Q: What is the target, and where is the site?

A: It is a fungal lipase-type domain-containing protein from a flowering plant. The site is a largely hydrophobic, mostly helical surface, faced by a 74-residue minibinder with three helices. All structures and outcomes here are computed, not measured.

Q: The target sequence is: MASERESFDLSGPLHLTSIDWQNTQHQRSVAACLVQGVYVLERDRQEEREGSQALASPWWEFFHFKLLRKLVDDVGFSIFGALYEFKPPPSLCNRPSEGSPCYVIAFRGTLTKYDSVSRDLELDVEVIRNGLHRTSRFEIAMQAVRNMVATSGPSNVWLAGHSLGSAMAMLAGKTMASSGNYLESFLFNPPFVSAPIERIQDTRVKHGLRFAGSVITAGLALAMKAKQQQQQQQQQQQQQQHRSKPEDEPFTTMAAWLPGLFVNPADDICSEYIGYFEHRKKMEDIGAGAIERLATQNSLGGLLMHAMGKQAAPEPPLHLIPSAKLTVNLTPSRDLKEAHGIHQWWRDDLQLLSEVHRYK

The starting binder is: DDDDDDLKFDFEDFKREFEPFIKMLEDAQKNSPNPEDRELFEQLIKLAREILDDLGPEQFPAFRILRRYIIAVL

In silico complex, binder last:
């Protein structure tokens, strides 16, 4: 009863028998397969596939990884992530493993029935809106990430995720970056929690909406800052930490973190990152970079909730990041299922466009 | 036609609702204690006025979305 997509022998990149860890296509393919391993681990659990009936282990064993730990949900006991250790045999290694990870922590998205892909994606977006960082899954994930980095160092640990799992990996990576630990990260089909402006066909309408949105968001954020500073002057300023650059410091700290974002234009969940980075560049080109910095760090909803006293401070948008290597799959997709599928990311026949975006 | 009346009405309503936003920025600039922030306010006010100057019928779908955010804030 297993689908072809769960069998490594039927759908995996069988040609990758020797990994060049300096090759970005190989890195991407291995990371994607490790995430698929998490999906298949949970499917094996659900289908009660054991021993020789289990399908998951080739997804990591083919690349000489060992499964160290399953990350298990404390509510439903589902497997949502995995910790892998790179263990190449000496007889198969004829060159240095420079650039390889020591450990990879991978997170899957929601297991979807193919008939309901778009509904399941909408639920994933809602989970992110309702505070993914407050979930027990995230607490379990962060404990695992912190422990592995403390044991082996940040340069030896990779993060990987797909769909909701890439949102998990992104939050974990942002958390580590805020304390100066920059983890190599592979974020497949990462959800962007906003209106899908990128689907707008008329370029002038699309750019006008993004431009006006930035001006409104930045204006509100700055006006609220000015009110807070005026009130602090009336109460005597005893502490400087409320004042100097609170909105700049988180993005400056994280700016050295350069996660890999892998997006498909036909996947509405993630394609918004294309317009997000393009718009930031356009605002910088017209001299409005500082305004876009303010807009990027905020959301209108968060600013409203703070102004009404329902939050202690405006929350930064959960899925906005200062820097990234954006890789866009330009290969046509047959449908949303293919465009959102992780399977595309271990293919070697893709037309890809990559660009590095650094926060300045 | 109803669409023409809606477009004309929404356009005029958007301008009336956006002018208080610009006034809010001007007031906040005047009262801001930080010189660097006052320069950002000046740039924001300039850009906000460019939005008003560039309004046209082809941009109405985008501004219907933005109008809801402006109303919720003001």
């Amino acid at each position: 009863m297993a689908s072809e997509r769960e069998s490594f022998d039927l759908s995996g990149p069988l040609h990758l028998t020797s990994i060049d860890w300096q090759n970005t296509q190989h890195q991407r393919s291995v990371a994607a397969c490790l995430v698929q391993g998490v999906y298949v681990l949970e499917r094996d659990r659900q289908e009660e596939r054991e021993g020789s009936q289990a399908l998951a282990s080739p997804w990591w064993e083919f690349f000489h990884f060992k499964l160290l730990r399953k990350l298990v949900d404390d509510v439903g006991f589902s497997i949502f992530g995995a910790l892998y250790e790179f263990k190449p045999p000496p007889s198969l290694c004829n060159r240095p493993s420079e650039g390889s990870p020591c450990y990879v922590i991978a997170f899957r998205g929601t297991l979807t029935k193919y008939d309901s892909v778009s509904r399941d994606l909408e639920l994933d977006v809602e989970v992110i809106r309702n505070g993914l960082h407050r979930t027990s899954r995230f607490e379990i994930a962060m404990q695992a990430v912190r422990n592995m980095v403390a044991t082996s160092g940040p340069s030896n640990v990779w993060l990987a995720g797909h769909s909701l799992g890439s949102a998990m990996a992104m939050l974990a990576g942002k958390t580590m970056a805020s304390s100066g630990n920059y983890l190599e990260s592979f974020l497949f089909n990462p959800p962007f929690v906003s209106a899908p402006i990128e689907r707008i066909q008329d370029t002038r309408v699309k750019h006008g909406l993004r431009f006006a949105g930035s001006v409104i968001t930045a204006g509100l954020a700055l006006a609220m800052k000015a009110k807070q500073q005026q009130q602090q002057q009336q109460q005597q300023q005893q502490q400087q930490q409320h004042r100097s650059k609170p909105e700049d410091e988180p993005f400056t700290t994280m700016a050295a973190w350069l996660p890999g974002l892998f997006v498909n234009p036909a996947d509405d969940i993630c394609s918004e990152y294309i317009g997000y980075f393009e718009h930031r560049k356009k605002m910088e080109d017209i001299g409005a970079g500082a305004i876009e910095r303010l807009a990027t760090q905020n959301s209108l909803g968060g600013l409203l909730m703070h102004a009404m006293g329902k939050q202690a401070a405006p929350e930064p948008p959960l899925h906005l990041i200062p820097s990234a290597k954006l890789t866009v799959n330009l290969t046509p997709s047959r449908d949303l299922k293919e465009a959102h599928g992780i399977h595309q990311w271990w293919r070697d026949d893709l037309q890809l466009l990559s660009e590095v975006h650094r926060y300045k | 036609d109803d669409d023409d009346d809606d477009l004309k009405f929404d356009f005029e309503d958007f301008k009336r609702e956006f002018e208080p936003f610009i006034k809010m920025l001007e007031d906040a600039q005047k009262n801001s204690p930080n010189p660097e922030d006052r320069e950002l306010f000046e740039q924001l006010i300039k850009l906000a006025r460019e939005i008003l100057d560039d309004l046209g019928p082809e941009q109405f779908p985008a501004f219907r979305i933005l109008r809801r955010y402006i109303i919720a804030v003001l």

Each mutant is compared with the reference, the best design so far. In binder helix 3, L66 rests on the target's L209 and A212. Is binding preserved, improved or reduced following L66H?

A: Reduced, in the prediction. H66 makes no lasting contact, and binder I70 loses target I216. A polar ring probably suits this hydrophobic patch poorly.

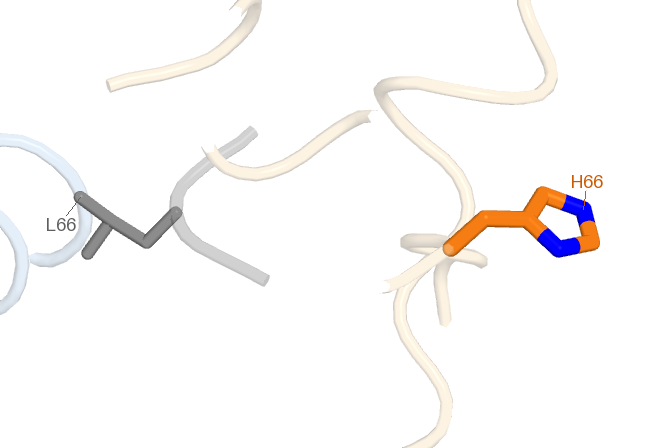
L66H with the old binder overlaid on the new pose, old side chain gray and new orange; target residues, blue in other close-ups, are too distant to be drawn. Each close-up shows one of several predicted models, with close polar atoms joined by dashes; the description keeps to bonds found in a majority of the models.

Q: L47, in binder helix 2, touches the target's F211 and V215. Should L47Y go into affinity maturation?

A: Yes, it is predicted to boost binding, and this mutant becomes the reference. Y47 keeps both contacts and reaches target A288 and I291, so the larger ring seems to bridge two parts of the site. Binder F63 also gains target L209 and A212.

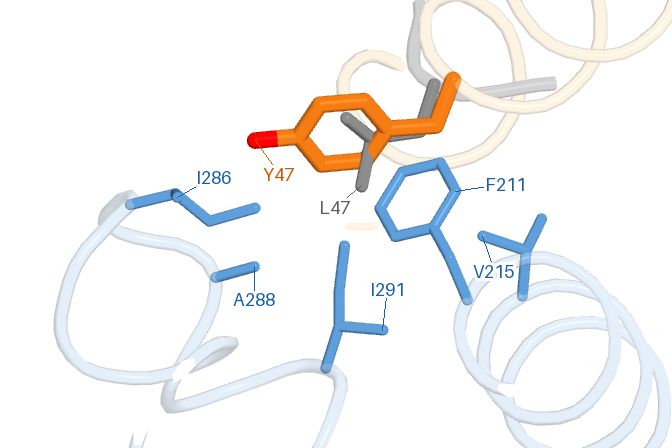
L47Y with target F211, V215, I286, A288 and I291.

Q: N31, in binder helix 1, grazes target Q230. Is N31Q neutral for binding?

A: Yes, about neutral in the model, so the reference stays. Q31 also just brushes Q230, and the longer amide seems to add little.

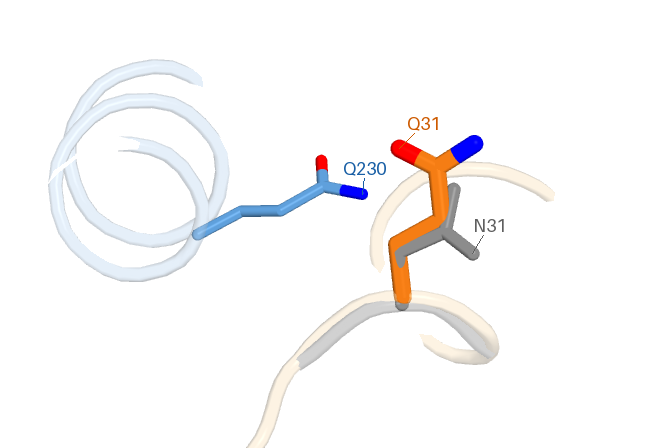
N31Q beside target Q230.

Q: A72, in the loop after binder helix 3, touches target L304. Does the A72P mutant lose or gain affinity?

A: It gains predicted affinity, and the reference now carries L47Y and A72P. P72 has no stable target contact. Binder V73 trades target L220 for L304, and binder I65 gains target L209, while binder L66 loses target G213. Proline may stiffen the tail helpfully, but the contacts don't settle the cause.

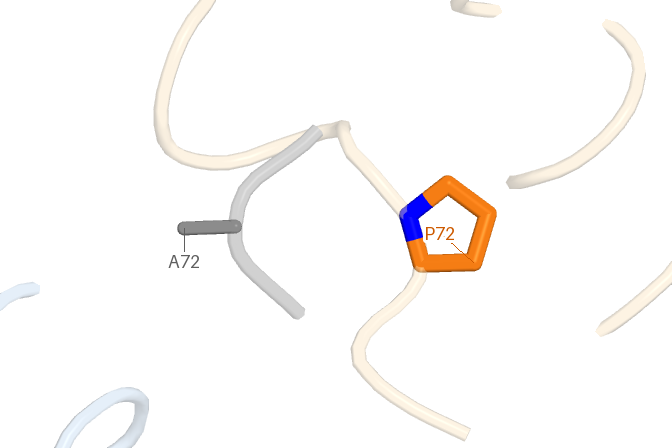
A72P with the old binder overlaid on the new pose and no target residue near enough to draw.

Q: F41, in binder helix 2, lies against the target's L222, A223 and A226. What does F41S do to binding?

A: Predicted binding falls. S41 only skims L222. Small, polar serine probably leaves bare the surface that the ring covers.

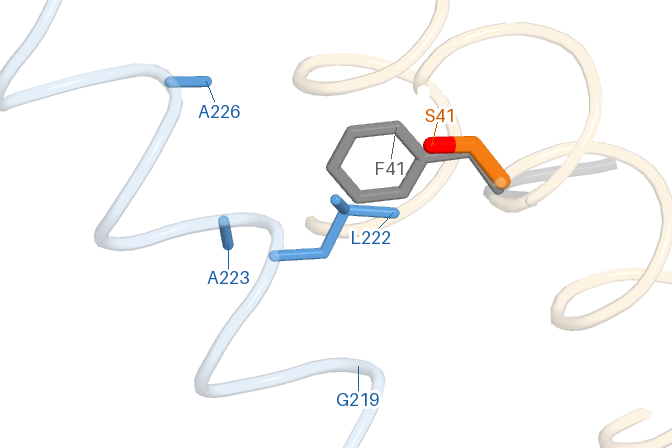
F41S with target G219, L222, A223 and A226.

Q: L44, in binder helix 2, meets the target's V215, A218, G219 and I291. Is L44E worth taking forward?

A: No, it is predicted to undermine binding severely. No reliable bound arrangement emerges, so new contacts cannot be described. Burying a charge among nonpolar residues is the likely cost.

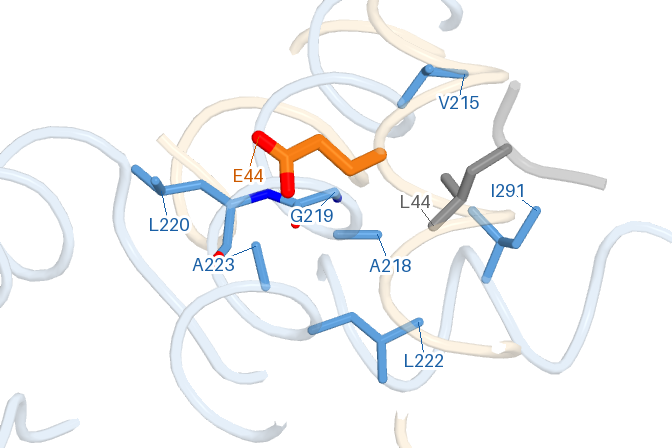
L44E overlaid on the reference pose, with target V215, A218, G219, L222 and I291.

Q: Q43, in binder helix 2, hydrogen-bonds to the backbone of target G287 and leans on target I291. Is Q43A a neutral substitution?

A: No, it is computed to be detrimental. A methyl group cannot form that hydrogen bond, and A43 hardly reaches I291. Both losses probably matter.

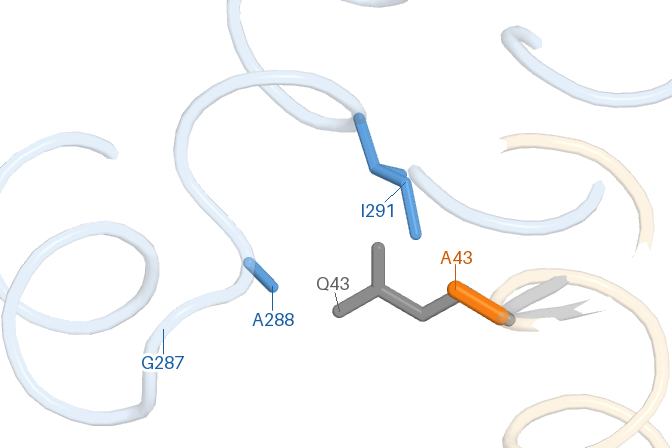
Q43A with target G287, A288 and I291.

Q: Y69, in binder helix 3, contacts target L300. Does Y69V raise or lower affinity?

A: It lowers predicted affinity. V69 keeps L300 and adds target L304, though binder I65 loses target L209. The contacts give no clear explanation; perhaps branched valine suits the helix less well.

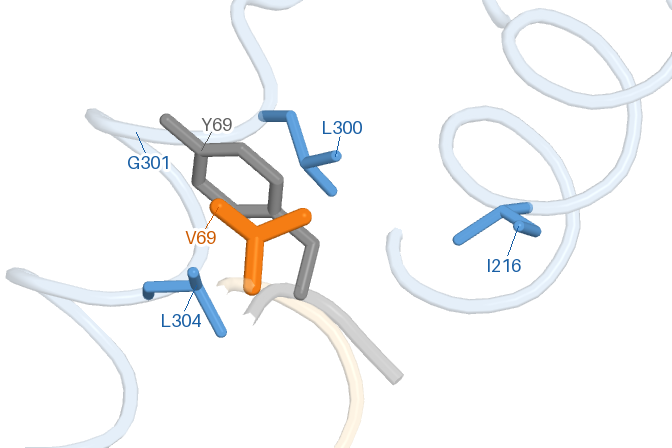
Y69V with target I216, L300, G301 and L304.

Q: F63, in binder helix 3, covers the target's G208, L209 and A212. Is binding preserved, improved or reduced with F63W?

A: Modelled binding is reduced. W63 merely grazes L209, and binder I65 and L66 lose target L209 and A212, respectively. The larger ring may not fit where phenylalanine does.

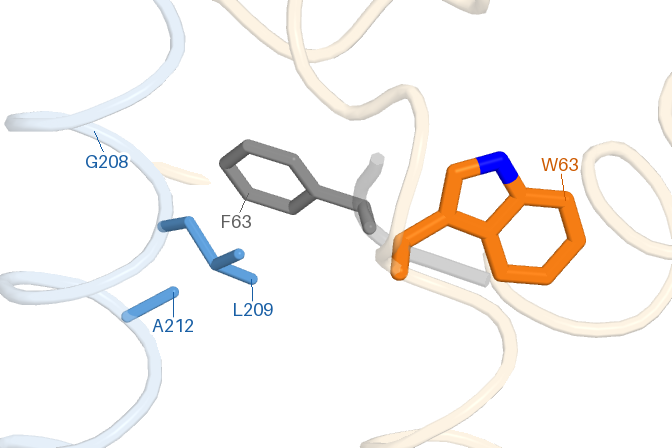
F63W with target G208, L209 and A212.

Q: F21, in binder helix 1, sits against target I216. Should F21H go into the maturation round?

A: No, predicted binding drops sharply, and the model cannot place the binder with confidence. Histidine is aromatic but much more polar, which may disrupt both this hydrophobic contact and the binder's own packing.

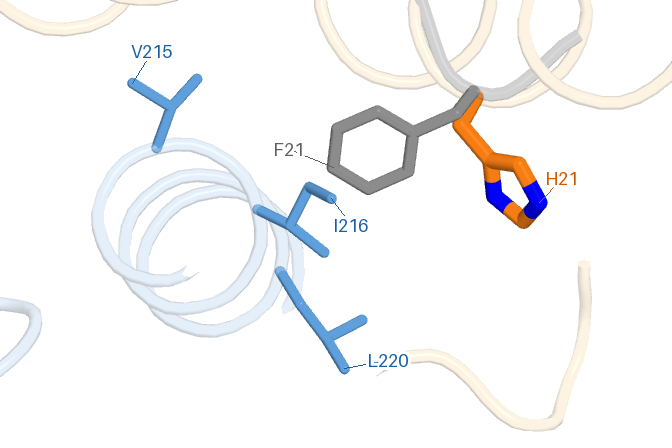
F21H with target V215, I216 and L220.

Q: Back to binder Q43, with its hydrogen bond to target G287 and its contact with I291. Is Q43N neutral?

A: No, it is highly detrimental in the prediction. N43 loses the bond and scarcely touches I291, so the shorter amide apparently cannot reach. Its larger penalty than alanine's might reflect an unpaired polar group or asparagine's weaker preference for helices.

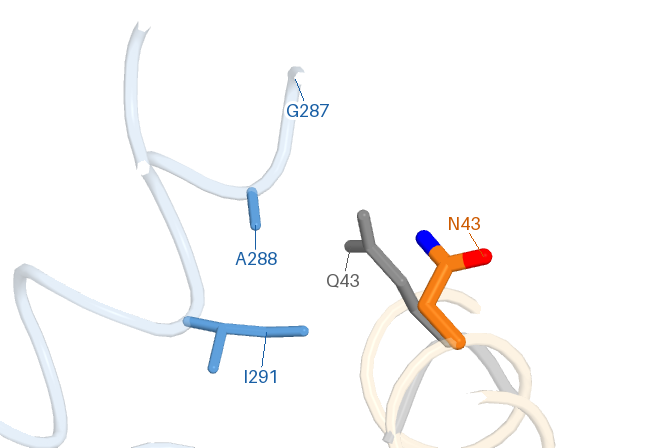
Q43N with target G287, A288 and I291.

Q: L25, in binder helix 1, lies over target G219. Does the L25F mutant lose or gain affinity?

A: It loses a great deal of predicted affinity. F25 still touches G219, but binder F41 loses target A226, and binder F63 loses target G208 and L209. Glycine allows a close approach, and a bulkier ring may wedge the partners apart.

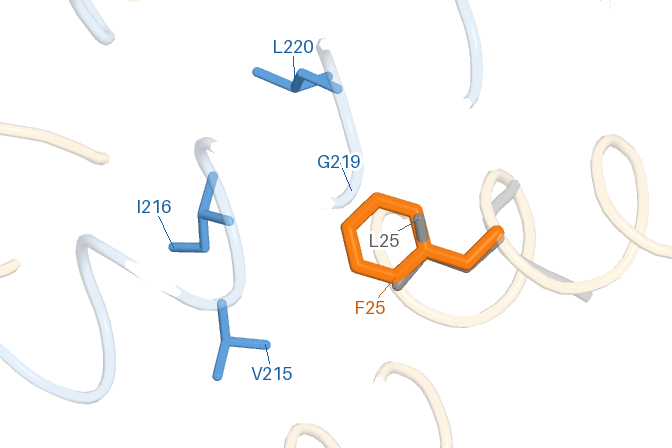
L25F with target V215, I216, G219 and L220.

Q: Returning to binder L44, which touches the target's V215, A218, G219 and I291, how does binding respond to L44V?

A: It is predicted to weaken. V44 retains only I291. Valine avoids glutamate's charge but seems too short to span the site.

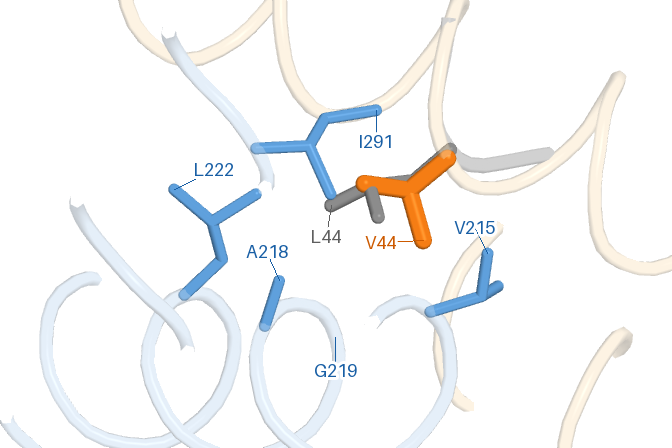
L44V with target V215, A218, G219, L222 and I291.

Q: In the current reference, binder N31 rests against target Q230. Should N31Y be carried forward?

A: No, it appears to undermine computed binding. Y31 makes only glancing contact with Q230, while binder F63 loses target G208 and binder V73 loses target L304. Since glutamine is tolerated in the earlier reference, this polar edge may prefer an amide to a bulky ring.

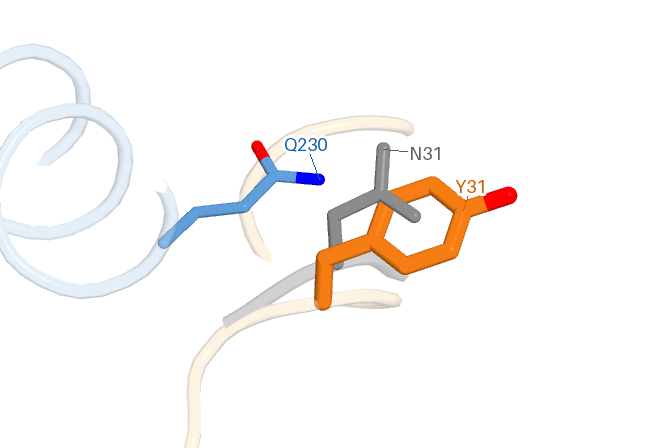
N31Y beside target Q230.

Q: I70, in binder helix 3, touches target I216. Is I70Q neutral for binding?

A: No, the predicted loss is large. The binder shifts position, Q70 just brushes target S194, and binder F63, I65 and L66 each lose a contact. A polar amide probably cannot replace isoleucine's hydrophobic hold on I216.

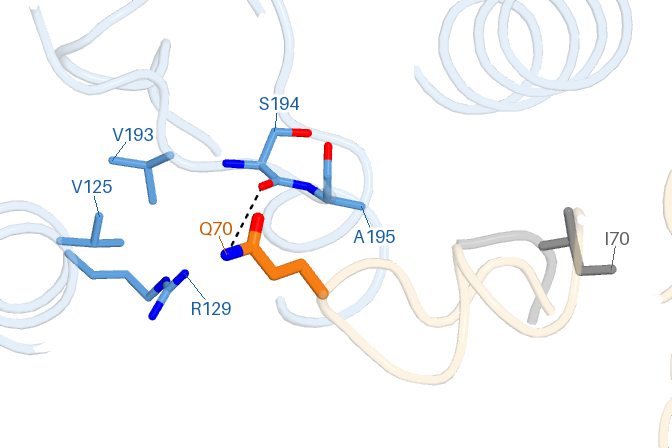
I70Q with the old binder overlaid on the new pose, near target V125, R129, V193, S194 and A195.

Q: Which design is best overall?

A: The one carrying L47Y and A72P. Its predicted binding is far better than the starting binder's, and its interface is modelled with confidence.

Its sequence is: DDDDDDLKFDFEDFKREFEPFIKMLEDAQKNSPNPEDRELFEQLIKYAREILDDLGPEQFPAFRILRRYIIPVL

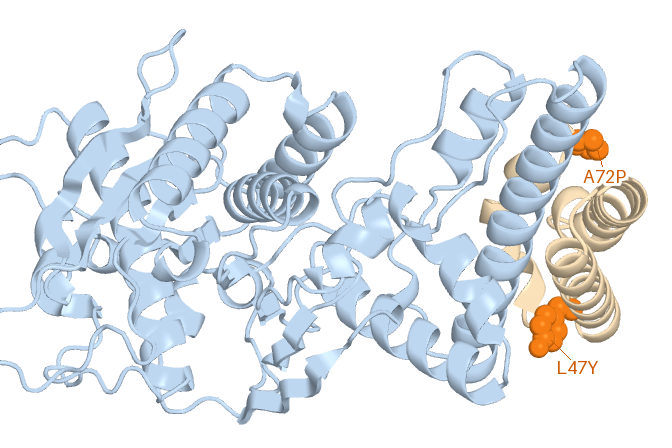
The final complex, with the target pale blue, the binder pale orange and the side chains of Y47 and P72 as orange spheres.

Q: What does this target want from a binder?

A: The predictions favor closely fitted hydrophobic side chains along the target helix that runs through L209, I216 and A223. On the binder, that means phenylalanine at 21, 41 and 63, leucine at 25, 44 and 66, and isoleucine at 70. They also favor tyrosine at 47 to reach target A288 and I291, glutamine at 43 to reach the target's G287 backbone, tyrosine over valine at 69, and proline at 72. Binder D37 keeps a salt bridge to target K225, though no mutant tests it.

The predictions argue against polar or charged groups at binder positions 21, 41, 44, 66 and 70, shorter side chains at 43 and 44, and larger rings at 25, 31 and 63.